# Substitutions in a nanobody against a Flavobacteriaceae amidase domain protein

Our target was an N-acetylmuramoyl-L-alanine amidase domain-containing protein from Flavobacteriaceae.

Target sequence: MKEIDYLIIHSTDTSEAKDFGKDVIIKKHTQTKRNNGLGFNRPGFDYLIPFDGSLQVIINEDNPTQTDVWGISKGVESLTGIAKNIAYVGGRTLKEAWDKDTRTDAQKQALETIVKFYVLRFPNIVIMGFNEVPTKIAEDSPAFSVSDWLVSIGIPKKNIYKKPQEKV

Starting nanobody, numbered sequentially along the chain: EVQLVESGGGVVQPGGSLRLSCAASGFEIKFYTMYWYRQAAGIERELIAAIFPLGEEVYVDSVKGRFTISRDNSENTMYLQMNSLRAEDTGLYYCATRTAGRSPDSLKYWGQGTLVTVSS

Backbone model:
């Protein structure tokens, strides 16, 4: 079994008032841009966690795919390797559409469990938030500091993404 | 370079309609929450509507039922359909988007605005 190098934590970047399941993600991610989808050749998440904390598997793989749908491996500081992407439903306020950590208690527990499982199975894995990926335009998802959260739940420092230090 | 360019403003009588466009370049709007703001004379800019990446729409109470936000991901363009226009809708209309999430200056990119005048 190939190593998984990264676990990337997302929100769906959707309203805190509207729950949904994996079929919505599959449809919206793979619909063409002309039909107002993202135009991906596969859904961009491997797992989805609705409000009740259940884990919905979108891509059920025992062998990793090399697919980098979000373009993470092509950044300036080259994040190379195999990534799994997990999303909780939510991430936006209803009223003003600002980013917000909308994780329910059940979603928090599910994320903690899955992260800890991946660290045990892949001891060299790096866990990071999508908002920590070096991109041209900063990402709002998952609307919380993943690195701070990982410290708070006891994840070893070696498994927490460290942003490259910029020189003056 | 990130650019947002509004168009479609003009002079219209009360009860009339206008359709505003916001053409984006330098990034793909499909990945971001996009916003419409308006500014009347002597007043701070106010949120009118927003559209989330997966298509959910948000409106302030004063425009609900009259305005419709939409976008076309293939044209990289957002729209605001304004119906049943009132004198108080007069103002400069801006599109905007975020680059830094929850920063104090959370909307970094703005268009130059398009003027809507509702007058009899």
């Amino acid at each position: 079994m190939k190593e998984i190098d990264y676990l990337i934590i997302h929100s769906t970047d959707t309203s805190e008032a509207k729950d949904f399941g994996k079929d919505v993600i599959i449809k919206k991610h793979t619909q063409t841009k002309r039909n107002n989808g993202l135009g991906f050749n596969r859904p961009g998440f491997d797992y989805l966690i609705p409000f009740d904390g259940s884990l919905q598997v979108i891509i059920n793989e025992d062998n990793p795919t090399q697919t980098d749908v979000w373009g993470i491996s092509k950044g300036v500081e080259s994040l190379t390797g195999i990534a799994k992407n997990i999303a909780y439903v939510g991430g936006r306020t209803l009223k003003e559409a600002w980013d917000k950590d909308t994780r329910t208690d059940a979603q928090k527990q599910a994320l903690e469990t899955i992260v800890k499982f991946y660290v045990l199975r892949f001891p060299n894995i790096v866990i990071m938030g999508f908002n920590e990926v070096p991109t041209k335009i900063a990402e709002d998802s998952p609307a919380f500091s993943v690195s701070d959260w990982l410290v708070s739940i006891g994840i070893p420092k070696k498994n927490i993404y460290k942003k490259p230090q910029e020189k003056v | 370079e990130v650019q947002l360019v509004e168009s479609g403003g003009g002079v219209v009588q009360p009860g009339g309609s206008l359709r505003l466009s916001c053409a984006a370049s330098g990034f793909e709007i499909k990945f971001y929450t996009m916003y419409w703001y308006r500014q009347a004379a002597g007043i701070e800019r106010e949120l009118i509507a927003a559209i989330f990446p997966l298509g959910e729409e948000v409106y302030v109470d004063s425009v609900k039922g009259r305005f419709t936000i939409s976008r076309d991901n293939s044209e990289n363009t957002m729209y605001l359909q304004m119906n049943s226009l009132r004198a108080e809708d007069t103002g400069l209309y801006y599109c905007a988007t975020r680059t830094a999430g929850r920063s104090p200056d959370s909307l970094k990119y703005w268009g130059q605005g398009t003027l809507v005048t509702v007058s009899s």

Every structure and binding outcome here came from computer prediction, and none was measured.

## Thr99 to Lys and Ser106 to Met

We began in the binder's CDR3 loop, with Thr99 to Lys and Ser106 to Met. Next to the parent, meaning the best design so far, this candidate was predicted to bind far worse.

Thr99 had made a backbone-to-backbone hydrogen bond with target Ala138, while Ser106 had only grazed target Trp98. The candidate could not be placed reliably on the target, and neither substitution could be singled out. We kept the starting design.

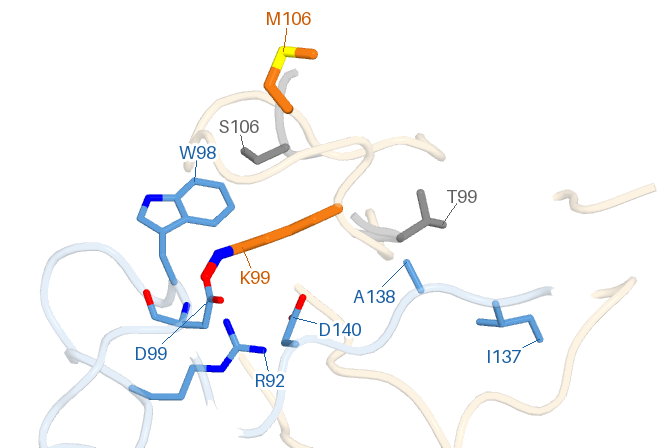
Thr99 to Lys and Ser106 to Met, with old side chains in gray, new ones in orange, and target residues, including Trp98 and Ala138, in blue. The close-ups each come from a single predicted structure, whose polar contacts are dashed; the description keeps to bonds found in a majority of the models.

## Pro53 to Arg

Pro53 to Arg, in CDR2, likely favored complex formation, according to the prediction.

Proline had rested against target Asp13. Arginine kept that contact, added a salt bridge to the same aspartate and reached target Leu38. Elsewhere, binder Tyr35 gained packing against target Ala97. Giving the aspartate a positive partner plausibly explained the gain, and this candidate became the parent.

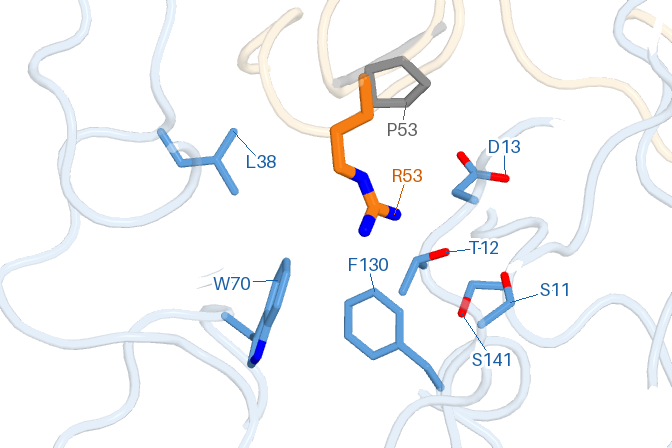
Pro53 to Arg, with target Asp13, Leu38 and Trp70.

## Leu54 to Ile

Following Leu54 to Ile, next door in CDR2, the binder was expected to bind far more weakly.

Like leucine, isoleucine lay against target Thr14 and Lys28, and it also reached target Phe20. Farther away, binder Arg53 gained target Trp70, but binder Tyr35 lost its packing with target Ala97, and binder Asn73 lost a hydrogen bond to the backbone of target Asn36. Branching closer to the backbone may have shifted the loop, though the contacts hardly explained so large a drop. Leucine stayed.

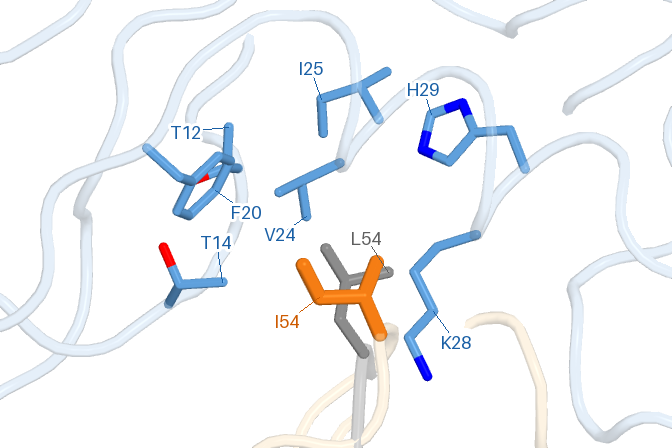
Leu54 to Ile, with target Thr14, Phe20 and Lys28.

## Tyr32 to Asn and Glu56 to Asp

According to the structural model, Tyr32 to Asn in CDR1, together with Glu56 to Asp in CDR2, greatly decreased binding.

Tyr32 had packed against target Ile137 and Glu139 and hydrogen-bonded to the latter, whereas asparagine kept only Ile137. Asp56 formed a salt bridge with target Lys18, which glutamate had merely brushed. Meanwhile, binder Tyr35, Leu47 and Phe52 lost contacts with target Arg92, Glu96 and Ser15, respectively. The new bridge apparently could not offset those losses, and we dropped the pair.

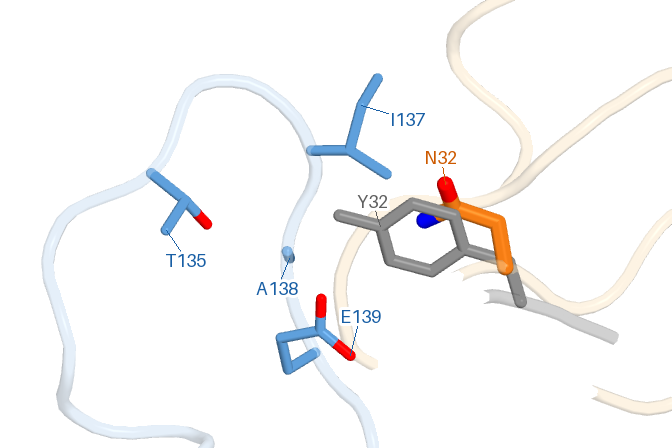
Tyr32 to Asn, with target Ile137 and Glu139.

## Phe31 to Glu and Thr99 to Met

With Phe31 to Glu in CDR1 and Thr99 to Met in CDR3, predicted binding weakened sharply.

Phe31 had nestled against target Phe40 and Trp70, while Thr99 in this parent only skimmed target Asp140. No dependable arrangement emerged for the candidate. Putting a carboxylate against aromatic rings was a plausible cost, but we could not separate it from the methionine's effect. The parent stood.

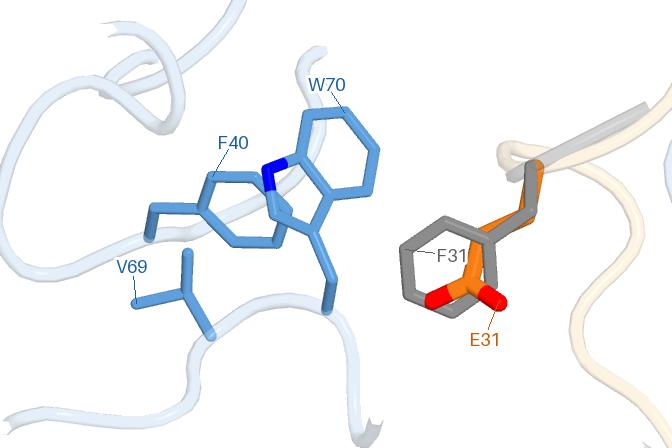
Phe31 to Glu, laid onto the parent's pose, with target Phe40 and Trp70.

## Arg102 to Ser

Compared with the parent, the candidate carrying Arg102 to Ser in CDR3 was predicted to bind about equally well.

Arginine had scarcely met target Trp98, and serine made only glancing contact with target Trp98 and Asp99. Binder Thr33 and Arg53 gained packing against target Arg92 and Trp70, respectively, without evident benefit. The position seemed peripheral, and we retained arginine.

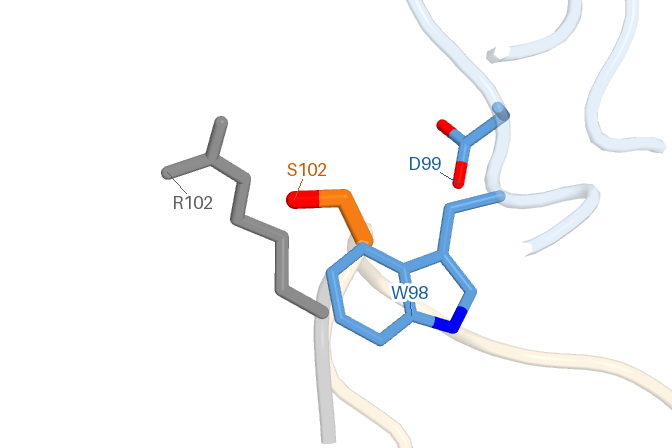
Arg102 to Ser, with target Trp98 and Asp99.

## Arg53 to Lys and Leu54 to Ile

Arg53 to Lys with Leu54 to Ile, both in CDR2, was predicted to strongly disfavor complex formation.

Lysine still touched target Asp13, but it lost target Leu38 and made its salt bridge with target Glu139 instead. Binder Tyr32 lost its hydrogen bond to that glutamate, and isoleucine again added target Phe20. Because Leu54 to Ile alone had already produced a large drop, we could not assign lysine a share. Neither was kept.

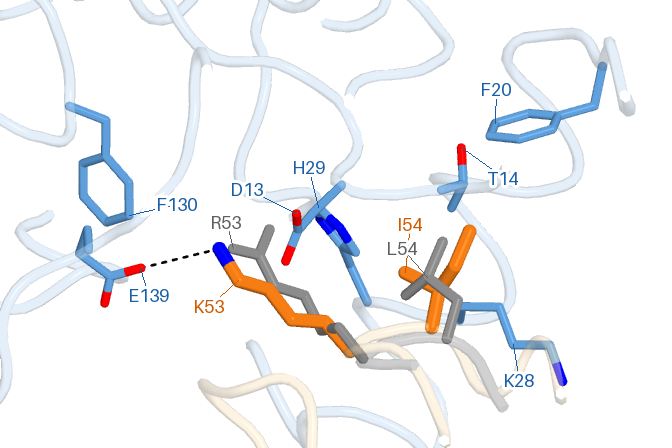
Arg53 to Lys and Leu54 to Ile, with target Asp13, Phe20 and Glu139.

## Tyr35 to Gln

Following Tyr35 to Gln, in CDR1, the modelled binder held the target more weakly.

Tyrosine had hydrogen-bonded to target Arg92 and the backbone of target Ala97, and had packed against that alanine. Glutamine hardly reached target Glu96 and Ala97. It can form hydrogen bonds too, so the reach and rigidity of the ring probably mattered. Tyrosine remained.

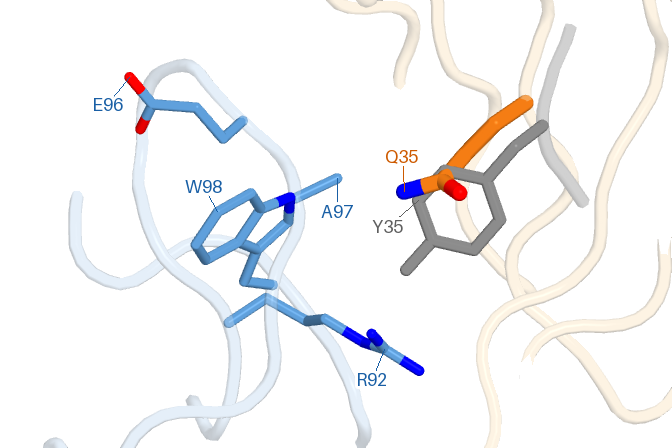
Tyr35 to Gln, with target Arg92, Glu96 and Ala97.

## Lys30 to Trp and Leu54 to Glu

In the structural model, Lys30 to Trp in CDR1 plus Leu54 to Glu in CDR2 decreased binding steeply.

Lys30 had lain along target Lys33 and Leu38, hydrogen-bonding to the leucine's backbone, and Leu54 had met target Thr14 and Lys28. The candidate's placement was too uncertain to read new contacts. Either the bulky ring or the charge at a packing position could have been responsible. We set both aside.

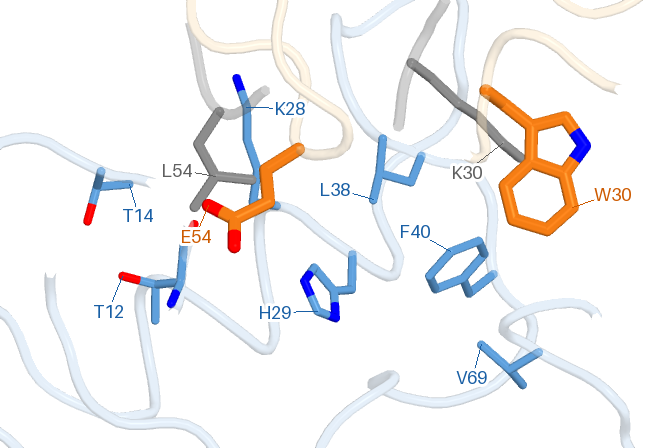
Leu54 to Glu and Lys30 to Trp, with target Thr14, Lys28 and Leu38.

## Thr33 to Tyr and Glu56 to Leu

With Thr33 to Tyr in CDR1 and Glu56 to Leu in CDR2, computed binding became much weaker.

Thr33 had hydrogen-bonded to target Arg92, while Glu56 had sat at the fringe of target Ser15, Lys18 and Leu94. Tyrosine may have crowded the arginine, but with paired substitutions and no trustworthy complex, that remained a guess. The parent was unchanged.

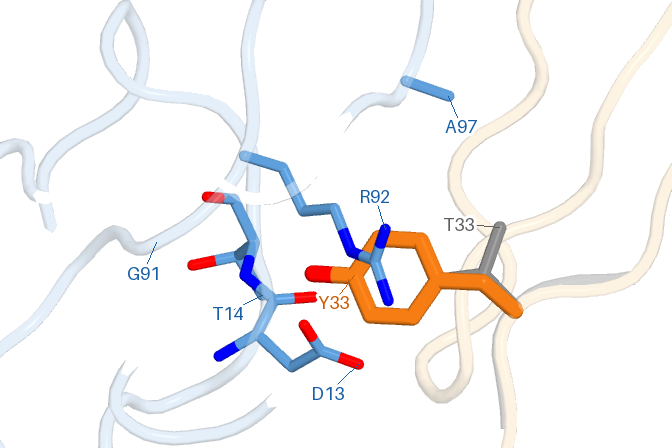
Thr33 to Tyr, laid onto the parent's pose, with target Asp13, Arg92 and Ala97.

## Phe52 to Tyr and Gly101 to Trp

Next to the parent, the candidate with Phe52 to Tyr in CDR2 and Gly101 to Trp in CDR3 was predicted to bind far worse.

Phe52 had contacted target Thr14, Ser15, Arg92 and Ala97, of which tyrosine retained only Arg92. Position 101 merely traded a faint touch on target Asp99 for one on target Thr135. Binder Leu47 and Asn73 also lost contacts. Perhaps the added hydroxyl fitted poorly, or losing glycine's flexibility disturbed CDR3. Neither substitution went forward.

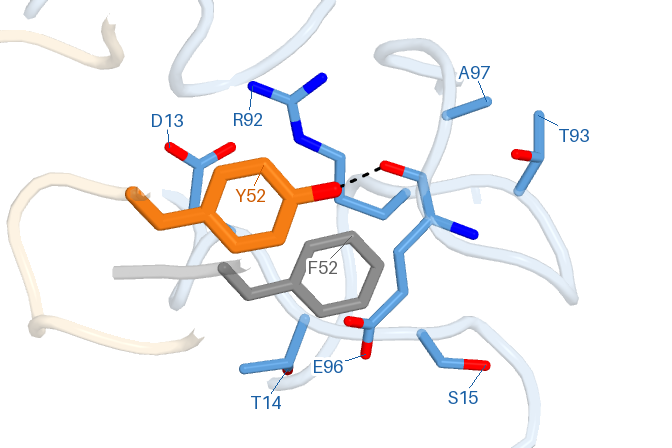
Phe52 to Tyr, with target Thr14, Ser15, Arg92 and Ala97.

## Lys30 to Arg and Thr99 to Arg

Lys30 to Arg in CDR1, combined with Thr99 to Arg in CDR3, likely favored formation of the modelled complex.

Arg30 reproduced lysine's contacts, including its closeness to the like-charged target Lys33. Arg99 went from threonine's marginal contact to packing against target Trp98 and forming a salt bridge with target Asp99, despite the nearby target Arg92.

That pointed toward position 99 without isolating it. Lysine there had fared badly alongside Ser106 to Met in an earlier parent, so positive charge was no guarantee. This candidate became the parent.

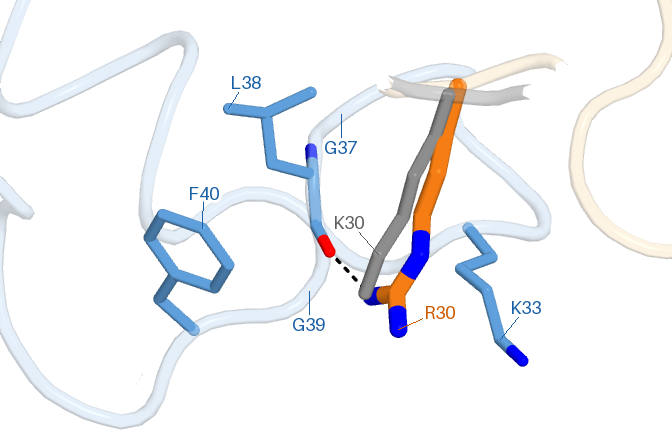
Lys30 to Arg, with target Lys33 and Leu38.

## Arg102 to Glu

Following Arg102 to Glu, in CDR3, the binder was expected to bind about as strongly as before.

In this parent, Arg102 leaned on target Trp98. Glutamate made no lasting contact, and binder Arg99 also lost its packing against that tryptophan. With both serine and a charge reversal tolerated, position 102 appeared to contribute little. We kept the parent.

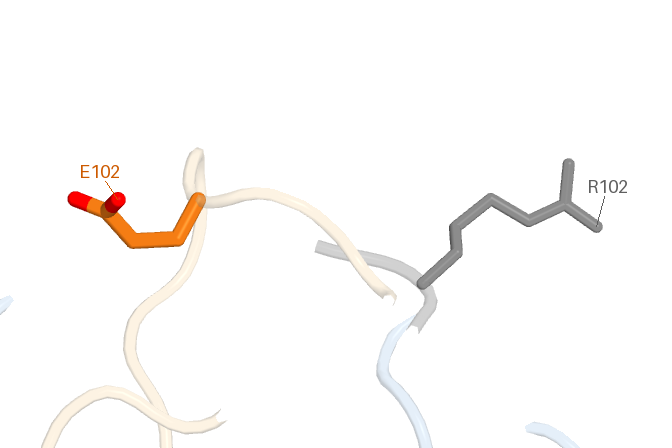
Arg102 to Glu, with the parent laid onto the new pose and no target residue close enough to draw.

## Phe52 to Leu and Asp105 to Tyr

According to the structural model, Phe52 to Leu in CDR2 with Asp105 to Tyr in CDR3 increased binding.

Leucine kept target Thr14 and Arg92 but gave up target Ser15 and Ala97. Asp105 had lacked a steady partner, whereas tyrosine settled against target Trp98. Binder Glu56 also gained packing with target Lys18. The new aromatic contact may have outweighed the smaller footprint at position 52, though neither substitution was tested alone. Both were carried forward.

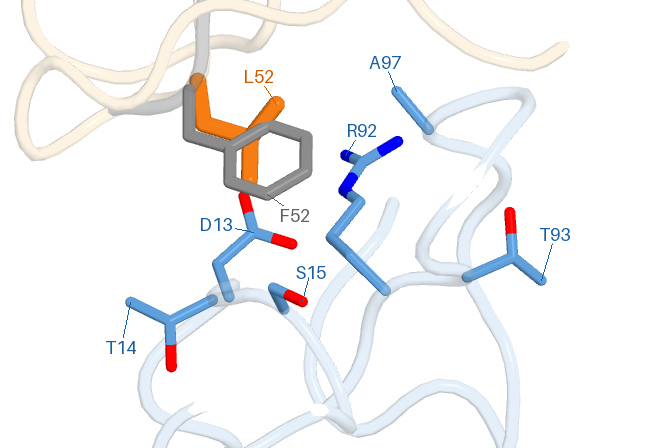
Phe52 to Leu, with target Thr14, Ser15, Arg92 and Ala97.

## Leu54 to Asn

With Leu54 to Asn, in CDR2, predicted binding weakened greatly.

Leucine had still rested on target Thr14 and Lys28, and the asparagine candidate found no convincing position on the target. A polar amide probably suited the nonpolar parts of those side chains poorly. Since isoleucine had also fared badly, shape seemed to matter as well. We kept leucine.

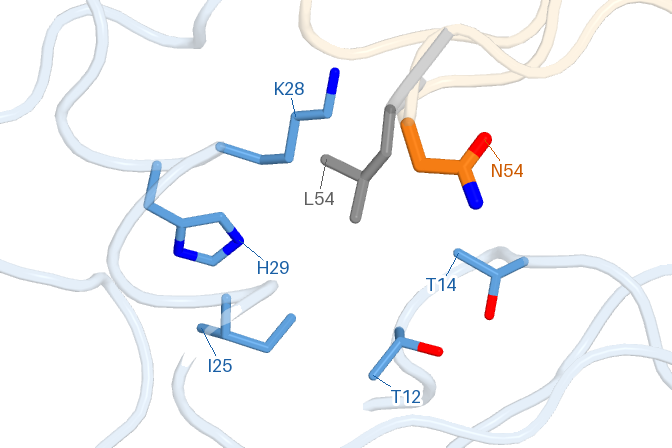
Leu54 to Asn, laid onto the parent's pose, with target Thr14 and Lys28.

## What this target wanted from a binder

The best design carried Lys30 to Arg, Phe52 to Leu, Pro53 to Arg, Thr99 to Arg and Asp105 to Tyr. It was predicted to bind far better than the start, with a confidently modelled interface.

Final sequence: EVQLVESGGGVVQPGGSLRLSCAASGFEIRFYTMYWYRQAAGIERELIAAILRLGEEVYVDSVKGRFTISRDNSENTMYLQMNSLRAEDTGLYYCATRRAGRSPYSLKYWGQGTLVTVSS

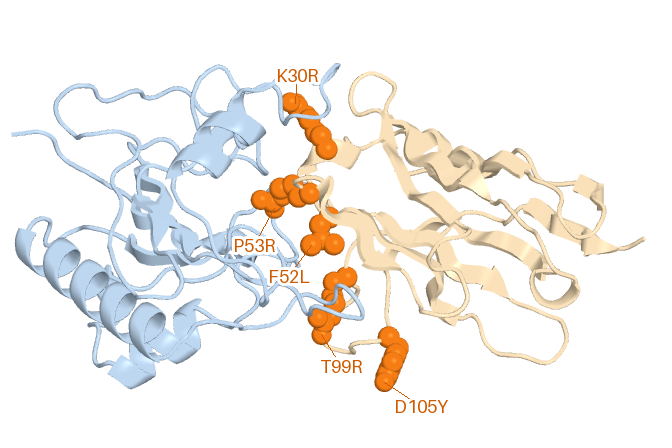
The whole final complex, with the target in pale blue, the binder in pale orange and the side chains that differ from the start as orange spheres.

The predictions favored arginines that reached the target's aspartates, most clearly binder Arg53 at target Asp13. From paired substitutions, they also supported binder Arg99 at target Asp99 and an aromatic Tyr105 against target Trp98.

In CDR2, they favored leucine at position 54, against target Thr14 and Lys28, and accommodated nonpolar leucine or phenylalanine at 52. In CDR1, they favored Tyr35 reaching target Arg92 and Ala97. The better designs also kept a long, positive side chain at binder position 30 by target Leu38, aromatic Phe31 on target Phe40 and Trp70, Tyr32 on target Ile137, and small, polar Thr33 by target Arg92, although these positions were only changed in pairs.

The predictions argued against isoleucine or asparagine at binder position 54 and glutamine at 35 and, less certainly, against removing the rings at 31 and 32 or adding rings at 30 and 33. At position 102, they showed no clear preference among the side chains tried.